User: What chemical problem does this site on a RelE/ParE family type II toxin from Gammaproteobacteria pose for an antibody Fv?

Advisor: Its largely helical surface mixes greasy side chains with charges of both signs, so a binder must cover the former without stranding the latter. Every structure and outcome here is predicted by a model, with no binding measured.

User: The target is: MSETERNVVWMGDSLSVLQSFPKPVRVDLGSDLRRLQIGEKPLDSKPIKTVGPGVRELRARDRNNQFRTMYVAKKGAEIVVLHCFIKKSRTTAKIDINTAKERLKAFDRH
The starting design is: VH: EVQLVESGGGLVQPDGSLRLSCAVSGYSESDLRSLNWIRQTPGKGLEWVASVLGGSIKSYNPSVKGRITISRDGSKNTFYLQMNSLRAEDTAVYYCAKGINNYIDIDMAVWGQGTLVTVSS VL: DIQLTQSPSSLSASVGDRVTITCRASKSIDILVVDLLNWYQQKPGRAPKLLIYAADDLASGVPSRFSGSGSGTDFTLTISSLQPEDFATYYCQQLYINLLTFGQGTKVEIK

Modelled complex:
């Protein structure tokens, strides 16, 4: 029986940053990553077209902060996590957009 | 303080129908995105029945799929469990439960008191 | 499907004893960032009460004698010094995809 789960590929420091988030936030973001691995829809995501085609972000929050995981699903059965960060304003900071862009380019070149 | 109150339980005949309600109070509006129905038969453990997750995604235990529907009143803070084609094994205390900090309610910190459903043979 | 098997199914212990309950998942749901396993206490005639979430975090208001540990497929609930009010049934619970699964329960009786 071939039940294929997508692998998660962590670019740069994205795994260690996600692991540093508060546990309730890790539960929310982690469960949505698990849904992505098995082809289910995440419960809270939106597209982030400024990073690149097909790029989306998972969203979570606690009392103090809003947390984001930018990712892209690739045809090679991979979920590529580009960048995890705390959103500091209503709009996504250019440094976070640029970090995700650079990591997407790096993945596409490998 | 978030509170959950179940209602609508009672005695029903096999193949009958029943609708349970879970009224949610004491919360901010964003907290009303997810809810879980859990049942417990006498002498048996807890069994998950159905959930609304993230405000719109509905999930069901395979053992009840096709007979049980979870829904929410669009203008009210009430969730429903519609149960059709009831069987003796559906006899249980039905709880609604949710988490506190939630758009994903998998850590059920708040539970109702339960409502008993009895399906007579 | 994920099955959660608790061990033992029941036990009797004295006040002051250290009690250990295990929960084994038939599959790991570890996604490298958190273990999605919770523990509940249920006393007769009452709804379950959340004790531990995400393997090892104590829920608000839960006494420090309760602790959780483990990862992957093997998880443990420990009561370091059993008290009379700890007589109850304990359940583990995981989320797998959009499905919630409970263990069969462990009944703890005070001698």
């Amino acid at each position: 029986m071939s039940e294929t789960e997508r692998n998660v590929v962590w670019m740069g420091d994205s795994l260690s940053v996600l692991q540093s988030f508060p546990k309730p936030v890790r539960v929310d973001l982690g469960s949505d990553l698990r849904r992505l691995q098995i082809g289910e829809k995440p419960l809270d995501s939106k597209p982030i077209k400024t990073v690149g085609p097909g790029v989306r972000e998972l969203r979570a929050r606690d009392r103090n902060n809003q947390f984001r995981t930018m990712y892209v699903a690739k045809k090679g059965a991979e979920i590529v996590v580009l960048h995890c960060f705390i959103k500091k304003s209503r709009t996504t900071a250019k440094i976070d957009i640029n970090t995700a862009k650079e990591r997407l380019k790096a993945f596409d070149r490998h | 303080e978030v509170q959950l109150v179940e209602s609508g339980g009672g005695l029903v005949q096999p193949d009958g129908s029943l609708r349970l309600s879970c009224a949610v109070s004491g919360y901010s509006e964003s907290d009303l995105r997810s809810l879980n129905w859990i049942r417990q038969t006498p002498g048996k453990g807890l069994e998950w029945v159905a959930s609304v997750l993230g405000g719109s995604i509905k999930s069901y235990n395979p053992s009840v799929k096709g007979r049980i529907t979870i829904s929410r009143d669009g203008s009210k803070n009430t969730f429903y469990l519609q149960m059709n084609s009831l069987r003796a094994e559906d006899t249980a205390v039905y709880y609604c439960a949710k988490g506190i900090n939630n758009y994903i309610d998998i850590d059920m910190a708040v539970w109702g008191q339960g409502t008993l459903v009895t399906v007579s043979s | 499907d994920i099955q959660l098997t608790q061990s033992p199914s029941s036990l009797s212990a004295s006040v002051g004893d250290r009690v250990t309950i295990t929960c084994r998942a038939s599959k790991s749901i570890d996604i490298l960032v958190v273990d999605l396993l919770n523990w509940y206490q249920q006393k007769p005639g009452r709804a379950p009460k959340l004790l531990i979430y995400a393997a090892d975090d104590l829920a608000s208001g839960v006494p420090s004698r309760f602790s959780g540990s483990g990862s992957g497929t093997d998880f443990t609930l420990t009561i370091s010094s059993l008290q009379p009010e700890d007589f109850a049934t304990y359940y583990c619970q995981q989320l797998y995809i959009n499905l919630l699964t409970f263990g069969q329960g462990t009944k703890v009786e005070i001698k």

Advisor: Numbering is sequential along each chain. Binder residues carry VH or VL; the rest are the target's. The parent is the best design so far.

User: If round one swaps VH leucine 53 to tyrosine, VL alanine 54 to glutamine and VL aspartate 57 to glutamine, does the hold change?

Advisor: Yes, it is predicted to weaken. In the parent, VH Leu53 touches Leu43, while VL Ala54 and VL Asp57 meet Lys23, the latter through a salt bridge. Losing that charge may hurt, but the variant's placement is too uncertain to tell.

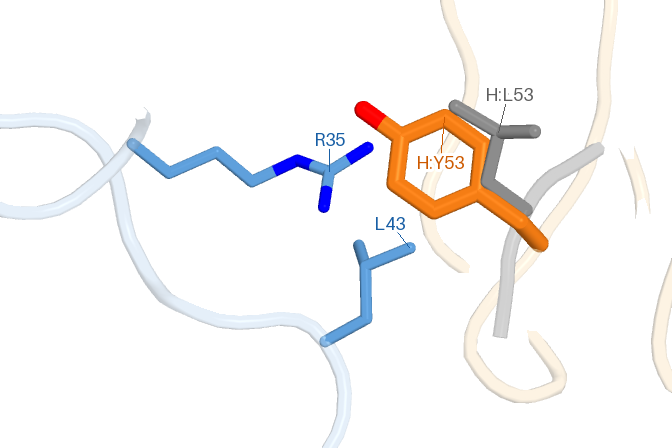
VH leucine 53 to tyrosine, overlaid on the parent's pose near Arg35 and Leu43, with the old side chain gray, the new orange and the target's residues blue. These views use one predicted model apiece and draw its polar contacts as dashes; the discussion ignores those that don't recur across predictions.

User: Do VH serine 56 to arginine, VL aspartate 57 to glutamate and VL isoleucine 97 to valine improve binding?

Advisor: Yes, in the prediction, and this becomes the parent. The contacts don't explain it: VH Arg56 approaches the like-charged Lys41, VL Glu57 touches Lys23 without the former salt bridge, and VL Val97 still rests against Ile38.

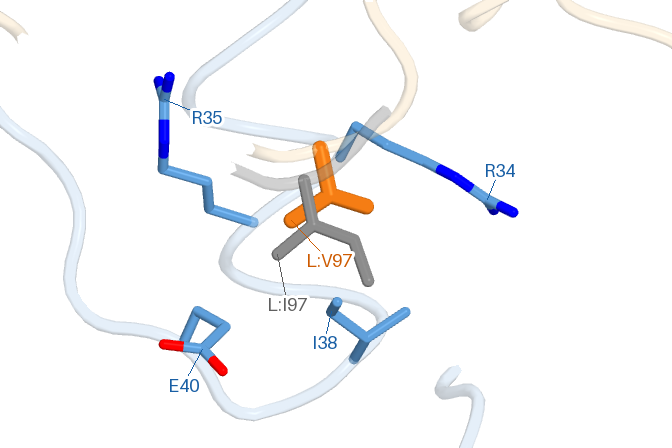
VL isoleucine 97 to valine, with Arg34, Arg35, Ile38 and Glu40.

User: Give a verdict on VH glycine 54 to asparagine with VH asparagine 102 to arginine: tighter, looser or the same?

Advisor: Looser, as modelled. VH Asn54 gains a hydrogen bond to the Leu43 backbone, but VH Arg102 gives up the asparagine's contact with Asp28 and finds no steady partner, which may outweigh the gain.

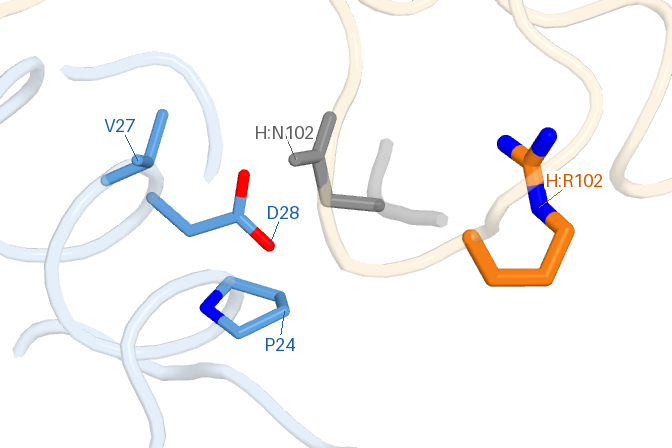
VH asparagine 102 to arginine, with Pro24, Val27 and Asp28.

User: With VH arginine 56 to isoleucine, VH isoleucine 57 to serine and VL alanine 54 to asparagine, does it hold differently?

Advisor: Yes, the predicted hold is much weaker. Both new VH residues only graze Leu43, which VH Ile57 covers in the parent. VL Asn54 loses alanine's backbone hydrogen bond to Lys23, and VL Val33 loses its own to Arg26. Anchoring seems to slip on both chains.

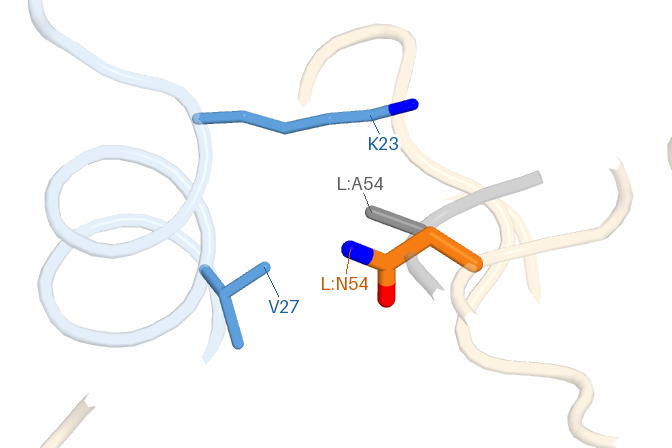
VL alanine 54 to asparagine, with Lys23 and Val27.

User: Does VH glutamate 29 to valine with VH asparagine 102 to arginine help?

Advisor: No, computed binding is worse. VH position 29 has no steady contact either way, VH Arg102 again abandons Asp28, and the binder shifts. The arginine is a suspect, though not isolated.

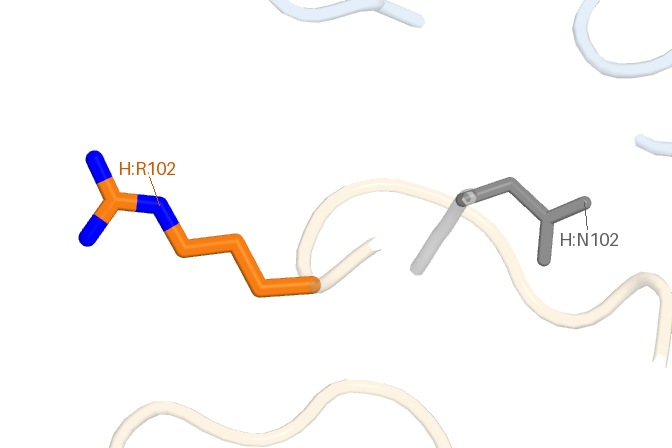
VH asparagine 102 to arginine, with the parent overlaid on the new pose and no target residue close enough to draw.

User: Your verdict on VH isoleucine 104 to methionine, VL tyrosine 96 to tryptophan and VL asparagine 98 to arginine?

Advisor: Predicted looser. VH Met104 settles against Asp28, Asp32 and Leu43, where isoleucine is only loosely engaged, and VL Arg98 forms a salt bridge with Glu40. But VL Tyr96's hydrogen bonds to Glu5 and Arg34 disappear, as does VL Asn98's to Arg35. Those neutral partners may matter more.

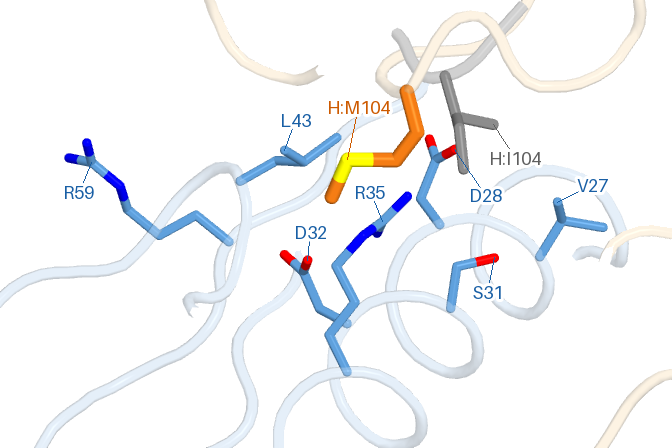
VH isoleucine 104 to methionine, with Asp28, Asp32, Arg35 and Leu43.

User: If we swap VH isoleucine 57 to phenylalanine and VL glutamate 57 to tyrosine, does the grip change?

Advisor: Yes, it is expected to loosen. The rings keep the same neighbors, Leu43 and Lys23 respectively, so contacts leave this unexplained, although removing an acid beside a lysine could cost attraction.

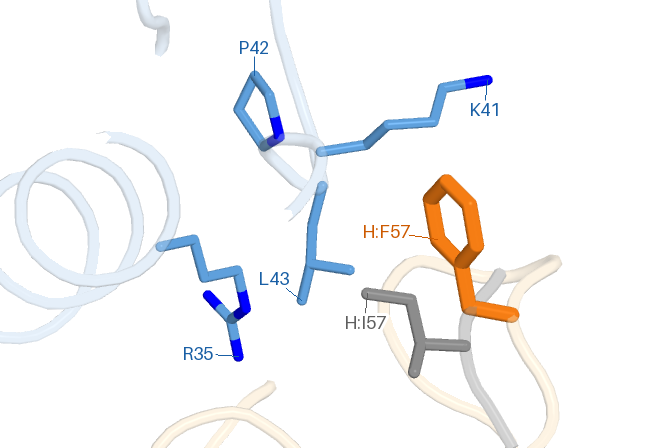
VH isoleucine 57 to phenylalanine, with Arg35, Lys41, Pro42 and Leu43.

User: Do VL valine 33 to alanine and VL valine 34 to threonine improve binding?

Advisor: No, the model makes it worse. VL Ala33 loses valine's contacts with Trp10 and Leu18 and its backbone hydrogen bond to Arg26. VL Thr34 bonds to Arg26 instead, which apparently cannot replace the nonpolar cover.

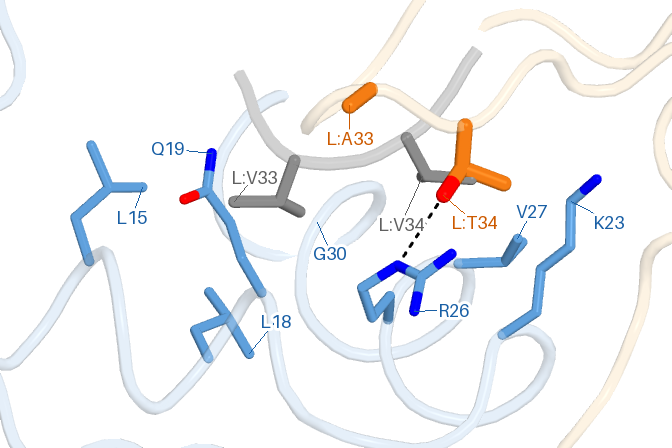
VL valine 33 to alanine and valine 34 to threonine, with Leu18, Lys23, Arg26 and Val27.

User: Tighter, looser or the same for VH tyrosine 103 to asparagine with VH isoleucine 104 to proline?

Advisor: Much looser, by prediction. The tyrosine's contacts with Asp28, Leu43 and Asp44 give way to glancing ones, the binder shifts, and VL Asn98 loses Arg35. Proline restricts the backbone and may distort CDR-H3.

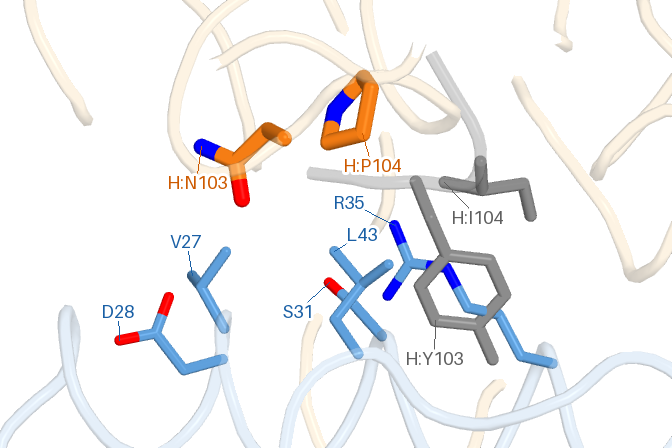
VH tyrosine 103 to asparagine and isoleucine 104 to proline, with the parent overlaid on the new pose near Asp28, Arg35 and Leu43.

User: Does swapping VH asparagine 102 to aspartate, VL tyrosine 53 to valine and VL leucine 95 to phenylalanine alter the hold?

Advisor: Yes, the modelled hold weakens. VH Asp102 leaves Asp28 for a salt bridge with Arg61, while both VL positions remain marginal. Elsewhere, VL Tyr96 loses its hydrogen bond to Arg34 and VL Val34 leaves Arg26, perhaps outweighing the new charge pair.

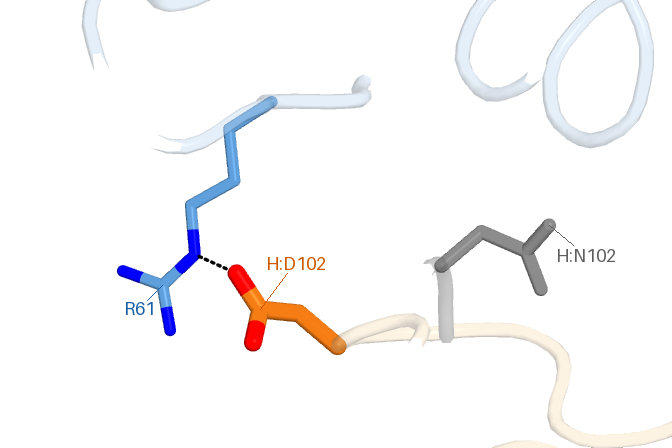
VH asparagine 102 to aspartate, with the parent overlaid on the new pose near Arg61.

User: Do VH aspartate 105 to tyrosine, VH alanine 109 to aspartate and VL leucine 36 to valine improve binding?

Advisor: Yes, as predicted, making a new parent. Where aspartate has no steady contact, VH Tyr105 lies against Asp28, Ser31, Asp32 and Leu43, hydrogen-bonding to Asp32 and Arg35 and, through backbone, to Asp28. A neutral ring with a hydroxyl plausibly suits this acidic, partly greasy patch, though it isn't tested alone. VH Asp109 stays clear, VL Val36 eases off Val27, and VH Arg33 gains a salt bridge with Asp44.

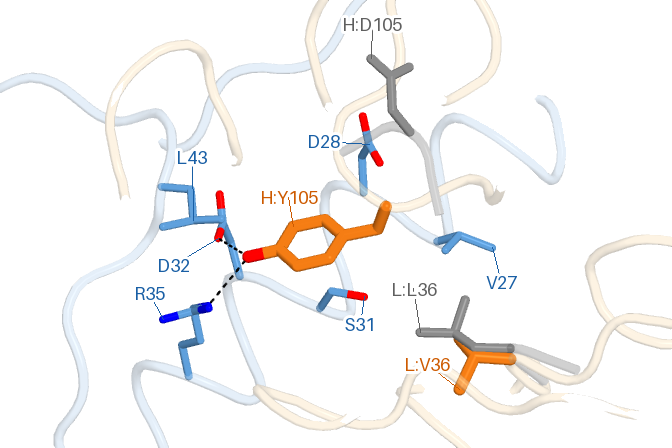
VH aspartate 105 to tyrosine and VL leucine 36 to valine, with the parent overlaid on the new pose near Val27, Asp28, Asp32, Arg35 and Leu43.

User: What is the verdict on VH glycine 54 to asparagine with VH tyrosine 103 to serine?

Advisor: Predicted tighter, and both carry forward. VH Asn54 again bonds to the Leu43 backbone, which glycine doesn't reach. VH Ser103 trades the ring's contacts with Pro24, Asp28 and Asp62 for a hydrogen bond to Asp28. With VH Tyr105 present, that ring may be dispensable.

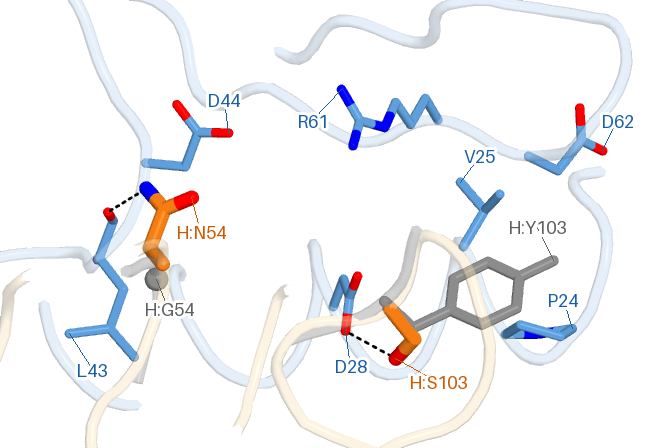
VH tyrosine 103 to serine and glycine 54 to asparagine, with Pro24, Asp28, Leu43 and Asp62.

User: With VH glutamate 29 to valine, VH asparagine 102 to arginine and VH tyrosine 105 to serine, does it hold differently?

Advisor: Yes, the computed hold is far weaker. VH Ser105 keeps the backbone bond to Asp28 but loses Asp32, Arg35 and Leu43. VH Arg102 forfeits asparagine's hydrogen bond to Arg61 and nears the like-charged Arg63. VH Val29 stays out of contact.

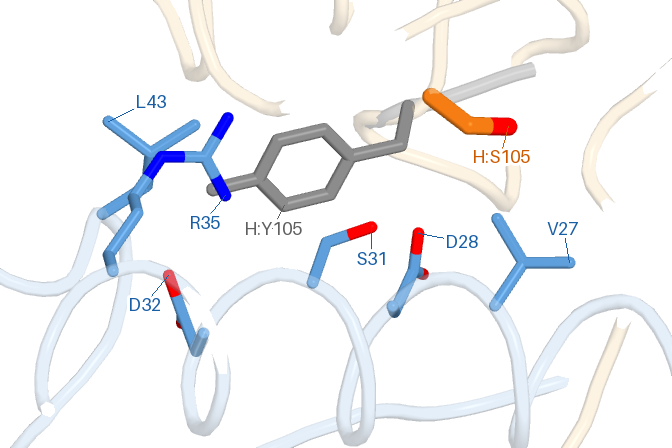
VH tyrosine 105 to serine, with Asp28, Asp32, Arg35 and Leu43.

User: Do just VH asparagine 102 to arginine and VH tyrosine 105 to serine improve binding?

Advisor: No, it is predicted worse. The same hydrogen bonds vanish, and in both rounds VH Ile106 leaves Pro24 and Val27. The smaller drop suggests that keeping VH Glu29 helps, though no direct contact shows why.

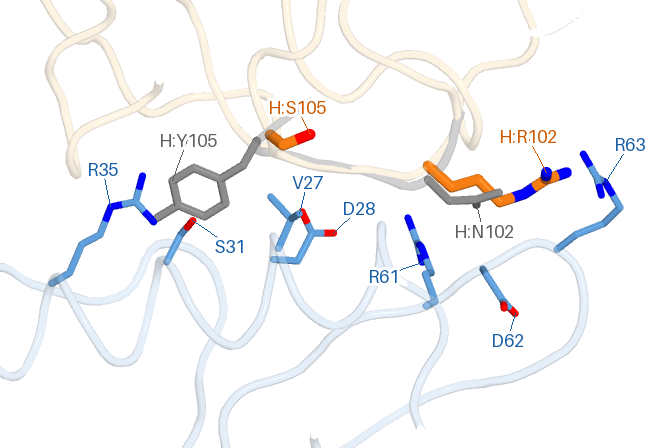
VH tyrosine 105 to serine and asparagine 102 to arginine, with Asp28, Arg35, Arg61 and Arg63.

User: And your verdict on VH arginine 33 to tyrosine, VH serine 103 to glycine and VL asparagine 98 to histidine?

Advisor: Far looser, in the model. In the parent, these residues supply the salt bridge to Asp44, a hydrogen bond to Asp28, and hydrogen bonds to Arg35 and Glu40, respectively. The variant has no reliable placement, so blame cannot be assigned.

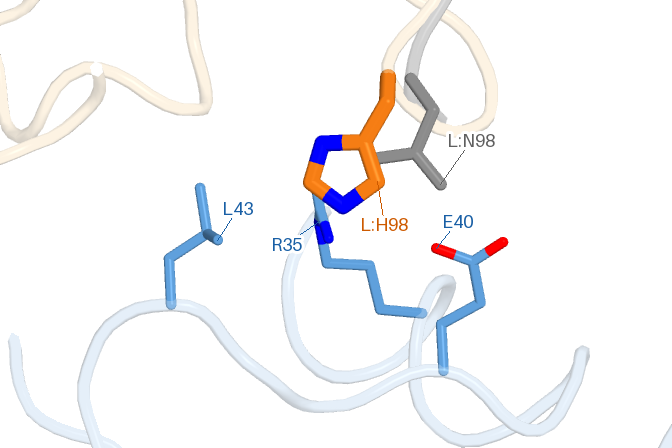
VL asparagine 98 to histidine, overlaid on the parent's pose near Arg35, Glu40 and Leu43.

User: Which design comes out best?

Advisor: Round twelve's, which includes the substitutions from rounds two and eleven. It is predicted to bind far better than the start, with a confidently modelled interface.

Its sequence is: VH: EVQLVESGGGLVQPDGSLRLSCAVSGYSESDLRSLNWIRQTPGKGLEWVASVLNGRIKSYNPSVKGRITISRDGSKNTFYLQMNSLRAEDTAVYYCAKGINNSIYIDMDVWGQGTLVTVSS VL: DIQLTQSPSSLSASVGDRVTITCRASKSIDILVVDVLNWYQQKPGRAPKLLIYAADELASGVPSRFSGSGSGTDFTLTISSLQPEDFATYYCQQLYVNLLTFGQGTKVEIK

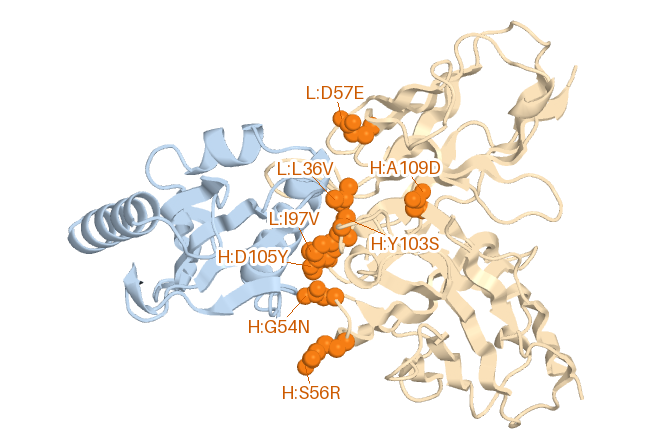
The final complex, with the target pale blue, the binder pale orange and side chains differing from the start as orange spheres.

User: What does this target want from a binder?

Advisor: The predictions favor tyrosine at VH 105, spanning Asp32, Arg35 and Leu43, with small polar neighbors: VH Ser103 for Asp28 and VH Asn102 for Arg61. They favor aliphatic cover from VH 53 and 57 on Leu43, and from VL 31 to 34 around Trp10, Leu18 and Val27. VH Arg33 pairs with Asp44, VH Asn54 with the Leu43 backbone, and VL Tyr96 and VL Asn98 with Arg34 and Arg35. Near Lys23, they favor a small VL 54 and acids at VL 56 and 57.

Arginine at VH 102, proline at VH 104 and a trimmed VL Val33 or VH Tyr105 appear only in designs predicted to be weaker, so are best avoided, though each comes with other substitutions.